Designing a minibinder for a Euzebyales carrier domain-containing protein

The starting design is a 78-residue helical minibinder that rests its second and fourth helices against a carrier domain-containing protein from Euzebyales.

Target sequence: MTDPSRPSRPDPRIATALRDLFGIPESDLRADAELDADLHLDSLSVVELQVALEESTGVRINPEDPSAIRTLGDLQSVLEAAIATGQPAFPSLKLSEDR

Starting design: SSLAELVIEAVEKLSRKDRRRFFREAIAFVNRSIRRKGRISRRAIRLIEELARLAGEGAGEGSMYEARYHFVRFMRAQ

Co-folded model of the target and the binder:
Amino acid sequence: MTDPSRPSRPDPRIATALRDLFGIPESDLRADAELDADLHLDSLSVVELQVALEESTGVRINPEDPSAIRTLGDLQSVLEAAIATGQPAFPSLKLSEDR
Amino acid sequence: SSLAELVIEAVEKLSRKDRRRFFREAIAFVNRSIRRKGRISRRAIRLIEELARLAGEGAGEGSMYEARYHFVRFMRAQ
């Protein structure tokens, strides 16, 4: 822990989402873990993780290139950037119901 | 537009090949959702039926990410 700009453990919200959605234990959550190769998440599962994080934080996560999110570290960086920007997620759709 | 309408609009932009790929992804997602919850809503069934119809058509060049995003939001709202 010599570099304060590099987090030493996963964001609790990411860990919670991975456990709740996919049953992935916290012991598997390394910054270099690849979402596809190591955690076995397909494209819709990664989008589901993104949407779950938007719901828990209230902020929009809008990656410029979604295919560039390969690892947990990438996802954590995108989440941290989204929180810093602070754009609300789903402001109109949270008030609407599907018929 | 409802989330279901947003999904349909995004899928309508996809090529026939991408509509078929997305439909297979959506079926796999629905199967996981059923295993978690033990149920599927009538709205989700109707959307899947429309996606199956759209998979037989297509000429667009749209992005699969848009369809994936709206679909996940739709399914989580059920």

From helix 2, the binder's Glu25 and Phe29 lie against target Leu44, while Arg32 and Arg36 form salt bridges to target Asp42 and Glu48, respectively. From helix 4, Tyr65, Tyr69 and Val72 cover target Val47 and its neighbours, and Arg76 pairs with target Glu48 and Glu55. Every structure and outcome here is computed, and none is measured. Mutated residues always belong to the binder.

1. What do Ala26 to Glu, Tyr65 to Ile and Arg76 to Asn do to the starting design? Prediction: the modelled interface deteriorates sharply. No reliable pose emerges. Ile cannot make Tyr65's hydrogen bond to target Gln50, and Asn lacks the charge for Arg76's salt bridges, so either could contribute.

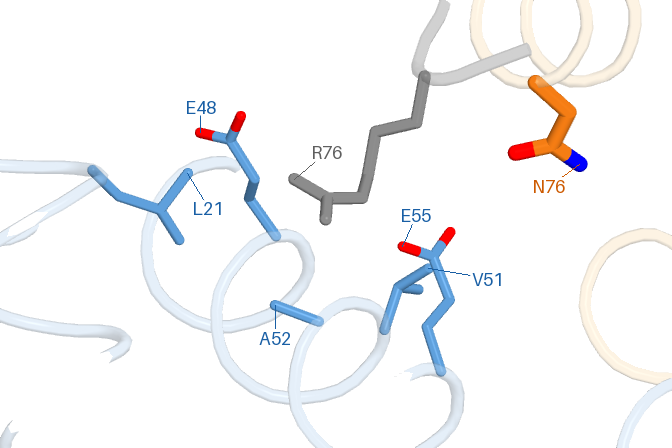
Arg76 to Asn, overlaid on the earlier pose near target Glu48 and Glu55, with the old side chain gray, the new one orange and target residues blue. Here and below, any dashes link polar atoms that lie close in one sampled model; the text goes by what most predictions agree on, which may be fewer bonds.

2. What about Ala4 to Val, Arg43 to Pro and Phe71 to Tyr? Prediction: the set is neutral. Tyr71 meets target Leu44 as Phe did, suggesting that the ring matters more than the added hydroxyl. The other positions make no lasting contact.

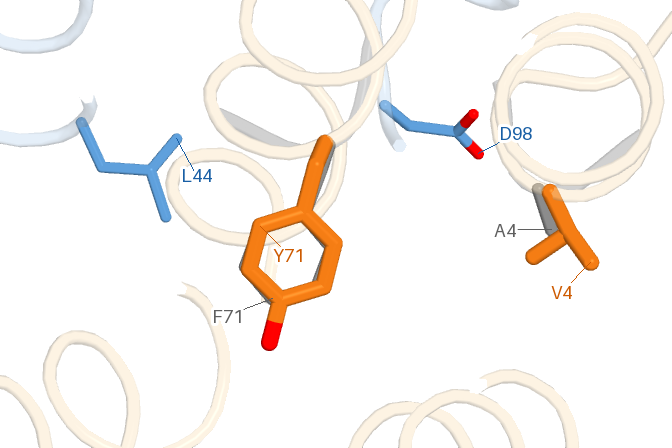
Phe71 to Tyr and Ala4 to Val, with target Leu44 and Asp98.

3. How do Ser33 to Asp, Lys37 to Phe and Ala52 to Leu fare? Prediction: they are beneficial, and this becomes the running best. The contacts do not explain why. Asp33 brings a like charge near target Glu48, normally unfavorable, and the others form no persistent contact.

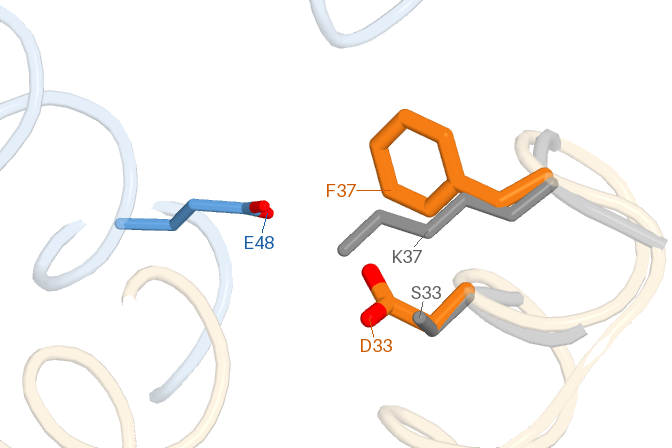
Ser33 to Asp and Lys37 to Phe, with target Glu48.

4. Do Lys17 to Glu, Arg20 to Glu and Ile40 to Val make a difference? Prediction: the modelled interface is essentially unchanged, and design 3 stays. None engages the target before or after, which may be why the charge reversals are tolerated.

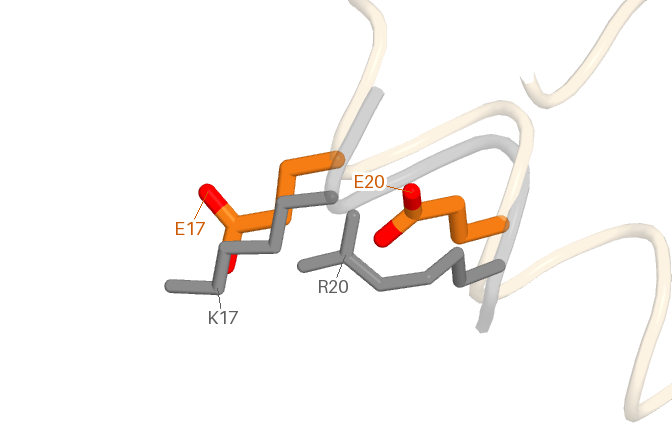
Lys17 to Glu and Arg20 to Glu, with no target residue near enough to draw.

5. What if Lys17 to Glu comes with Arg19 to Lys and Tyr69 to Arg? Prediction: the effect is neutral. Of these, only position 69 touches the target. Tyr lies over target Val47 and Val51 and hydrogen-bonds to Glu54 and Arg60. Arg gives up the valines and sits by the like-charged Arg60, but gains a salt bridge to Glu54 and a hydrogen bond to the target's Ala89 backbone. The gains and losses plausibly cancel.

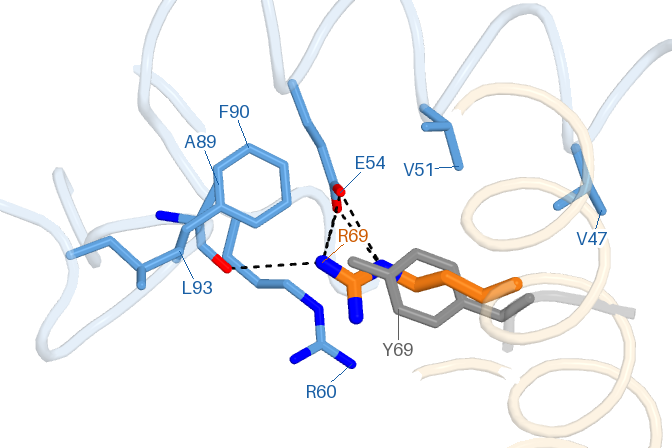
Tyr69 to Arg, with target Val47, Val51, Glu54, Arg60 and Ala89.

6. And if Tyr69 to Arg accompanies Leu6 to Arg and Ala59 to Gly? Prediction: the combination is strongly deleterious. The binder finds no dependable placement. Since design 5 tolerates Arg69, suspicion falls on its companions, at positions that do not contact the target. A charge replacing Leu6 might disturb the binder's own fold.

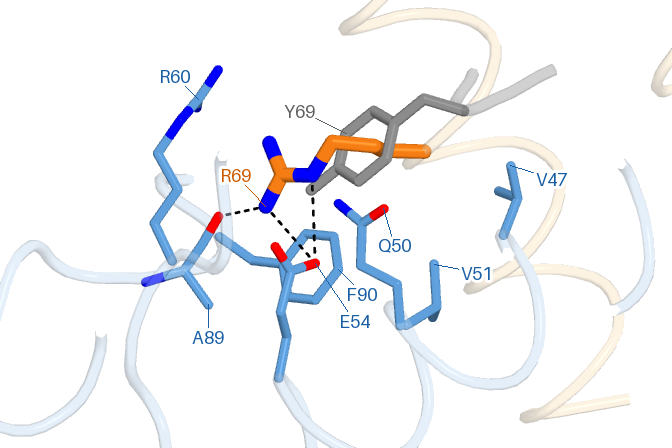
Tyr69 to Arg, with target Val47, Gln50, Glu54 and Arg60.

7. Where do Glu25 to Phe, Tyr65 to Val and Tyr69 to Asn lead? Prediction: to a severe deterioration. The pose becomes uncertain. Both tyrosines give way to short side chains, which probably uncovers target Val47, though a bulky ring beside target Leu44 may also interfere.

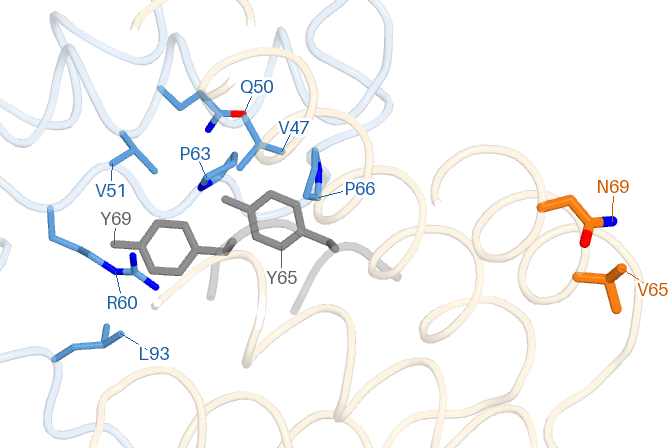
Tyr69 to Asn and Tyr65 to Val, overlaid on the earlier pose near target Val47, Gln50 and Pro66.

8. What comes of Arg16 to Lys, Ile40 to Val and Ala55 to Val? Prediction: the modelled interface improves, and all are carried into the new running best. None holds a contact with the target, so the gain is unexplained. Val40 also appears in the neutral design 4, which gives little reason to credit it alone.

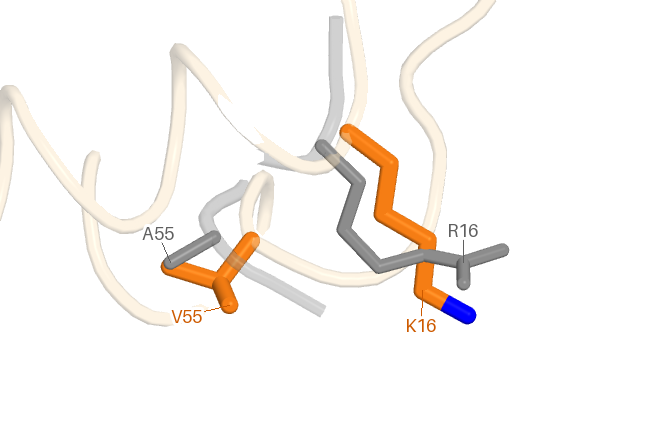
Arg16 to Lys and Ala55 to Val, with no target residue within drawing range.

9. How does the running best take Glu25 to Asp, Ala26 to Leu and Arg32 to Lys? Prediction: the set is highly deleterious. The shorter Asp25 only grazes target Leu44, Leu26 adds little there, and the binder's Phe71 loses that contact. Lys32 pairs with target Glu48, abandoning Arg32's links to Asp42 and Ser45. Poorer cover of Leu44 is one likely cause.

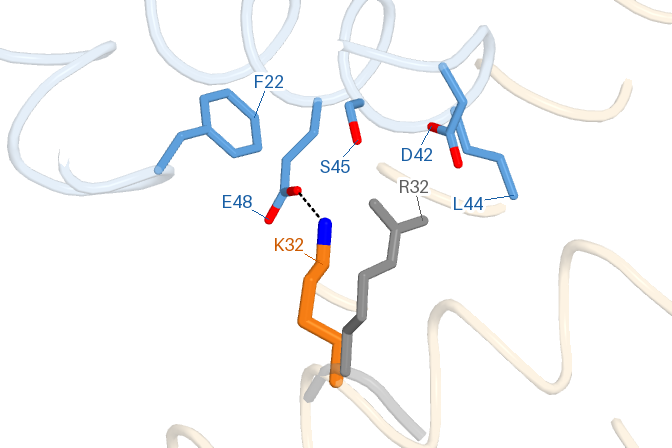
Arg32 to Lys, with target Asp42, Ser45 and Glu48.

10. What happens with Phe29 to Ser, Arg36 to His and Tyr65 to Arg? Prediction: the modelled interface deteriorates greatly. No convincing complex forms. The design removes the ring lying on target Leu44 and Glu48, the ring on Val47 and Pro66, and the arginine linking Glu48 with the Leu21 backbone. Their separate costs are unknown.

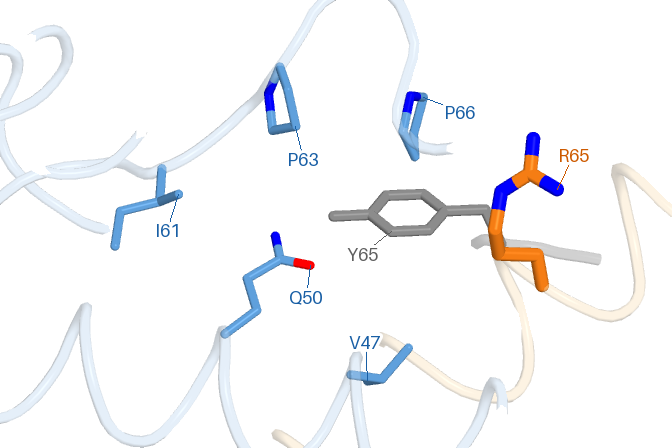
Tyr65 to Arg, with target Val47, Gln50 and Pro66.

11. What is the effect of Arg36 to Met, Arg68 to Thr and Arg76 to His? Prediction: a large deterioration. The placement is unresolved. Besides bridging to target Glu48 and Glu55, the arginines offer long hydrocarbon stems: Arg68 lies along target Ser43, Leu44 and Val47, and Arg76 along Val51 and Ala52. Both charge and reach may be missed.

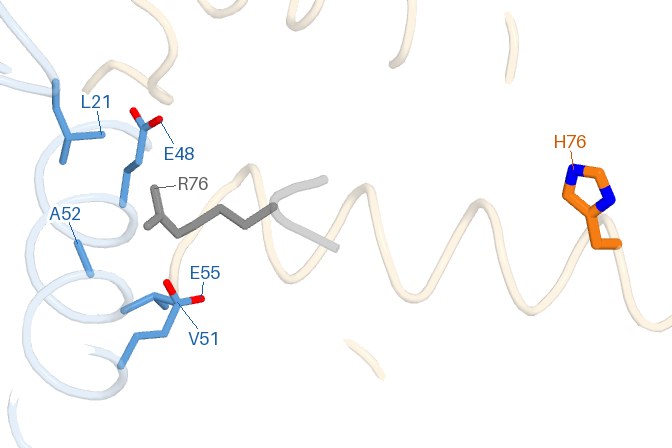
Arg76 to His, overlaid on the earlier pose near target Val51, Ala52 and Glu55.

12. How about Arg36 to Glu, Val72 to Thr and Arg73 to Asn? Prediction: together they are strongly deleterious. The model settles on no trustworthy pose. Glu36 could repel target Glu48, Thr72 would put a hydroxyl against target Val47 and Val51, and Asn73 may fall short of target Phe90.

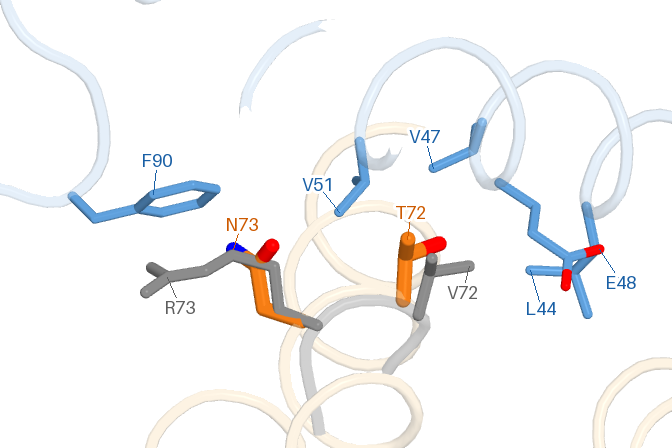
Val72 to Thr and Arg73 to Asn, overlaid on the earlier pose near target Val47, Val51 and Phe90.

13. What follows from Arg21 to Glu, Asn31 to Glu and Ala59 to Ser? Prediction: the set is beneficial and replaces design 8 as the running best. None of these residues stays in touch with the target. The binder becomes more negative, but the contacts offer no reason for the gain.

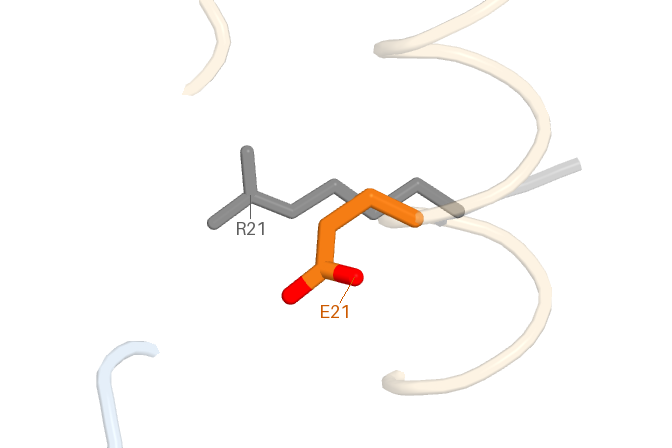
Arg21 to Glu, with no target residue close enough to show.

14. How do Glu25 to Gly, Phe29 to Trp and Tyr65 to Phe compare? Prediction: the modelled interface deteriorates. Trp29 keeps Phe's contacts, but Gly25 hardly reaches target Leu44. Phe65 retains target Val47 and Pro66 and adds Asn62, yet loses the hydrogen bond to Gln50. The missing side chain or the missing hydroxyl could be responsible.

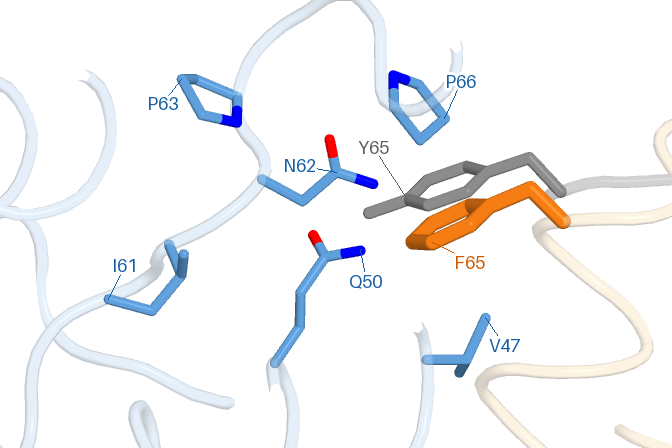
Tyr65 to Phe, with target Val47, Gln50, Asn62 and Pro66.

15. What do Leu3 to Phe, Ala26 to Ser and Arg36 to Met bring? Prediction: they are deleterious. Ala26 only brushes target Leu44, and Arg36 by now only skims target Leu21 and Glu48. Their replacements lose even that, and the binder's Tyr69 no longer leans on target Arg60. Such small losses explain the result only partly.

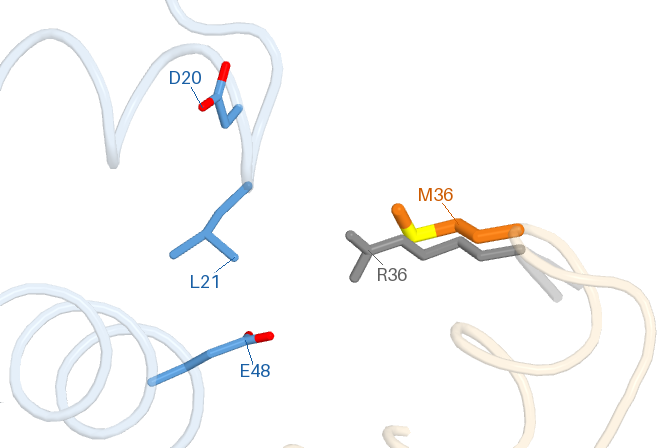
Arg36 to Met, with target Asp20, Leu21 and Glu48.

16. What of Arg32 to Lys, Phe71 to Ile and Arg76 to Tyr? Prediction: the modelled interface deteriorates steeply. Its geometry becomes unreliable. Arg32, now paired with target Glu48, is shortened, the ring on target Leu44 disappears, and Tyr76 cannot form a salt bridge to target Glu55. Any of these could matter.

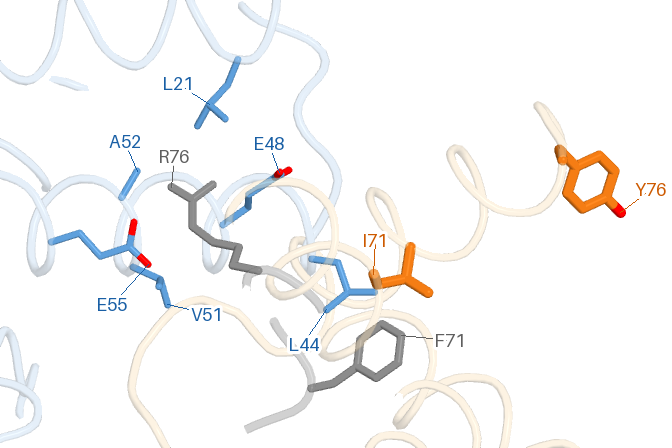
Arg76 to Tyr and Phe71 to Ile, overlaid on the earlier pose near target Leu44 and Glu55.

17. How do Leu3 to Phe, Ala26 to Tyr and Tyr69 to Phe turn out? Prediction: the combination is severely deleterious. No credible pose remains. Phe69 lacks the hydroxyl that bonds to target Glu54 and Arg60, whereas the tolerated Arg69 keeps a polar link to Glu54. Crowding of target Leu44 by Tyr26 is another possibility.

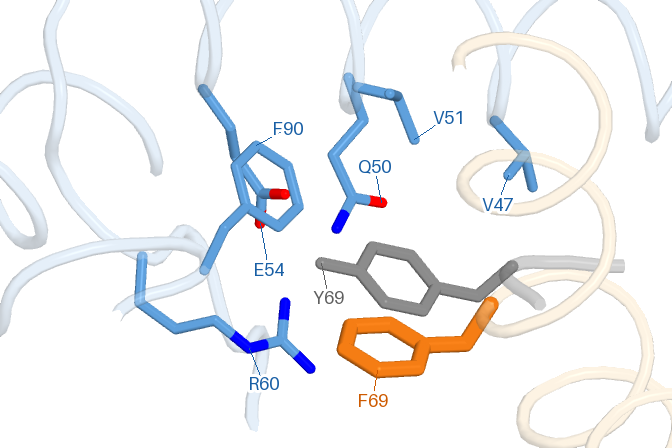
Tyr69 to Phe, overlaid on the earlier pose near target Val47, Glu54 and Arg60.

Design 13 is the overall best. It carries the mutations of designs 3, 8 and 13, and its confidently modelled interface is predicted to be far better than the starting one.

Final design: SSLAELVIEAVEKLSKKDRREFFREAIAFVERDIRRFGRVSRRAIRLIEELLRLVGEGSGEGSMYEARYHFVRFMRAQ

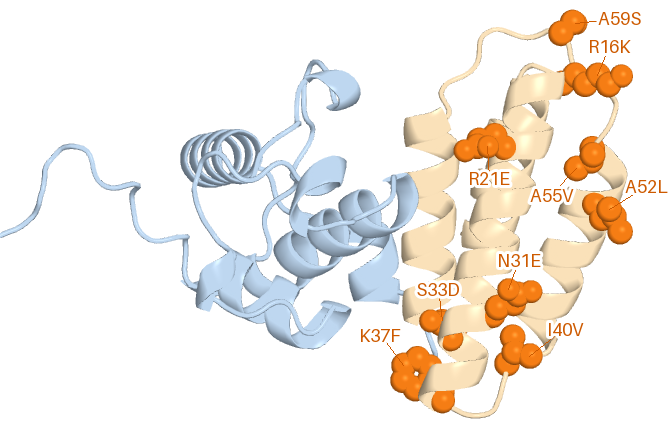
The whole final complex, with the target pale blue, the binder pale orange and side chains that differ from the start as orange spheres.

The predictions favor covering the target's hydrophobic Leu44, Val47 and Val51 while meeting the acidic residues around them. On the binder, that means aromatic rings at 29 and 71 and the stems of Glu25 and Arg68 against Leu44, with nonpolar Val72 over the valines and Arg73 reaching Phe90. Position 65 favors Tyr, bonded to target Gln50, and position 69 a long, polar-tipped side chain, Tyr or Arg, for target Glu54. Arg32 and Arg76 answer target Glu48 and Glu55.

The predictions disfavor shortening these side chains, stripping their polar tips, enlarging Ala26 or replacing Arg36, although each such mutation is seen only in combination. Every predicted gain leaves this contact face intact and changes positions outside it.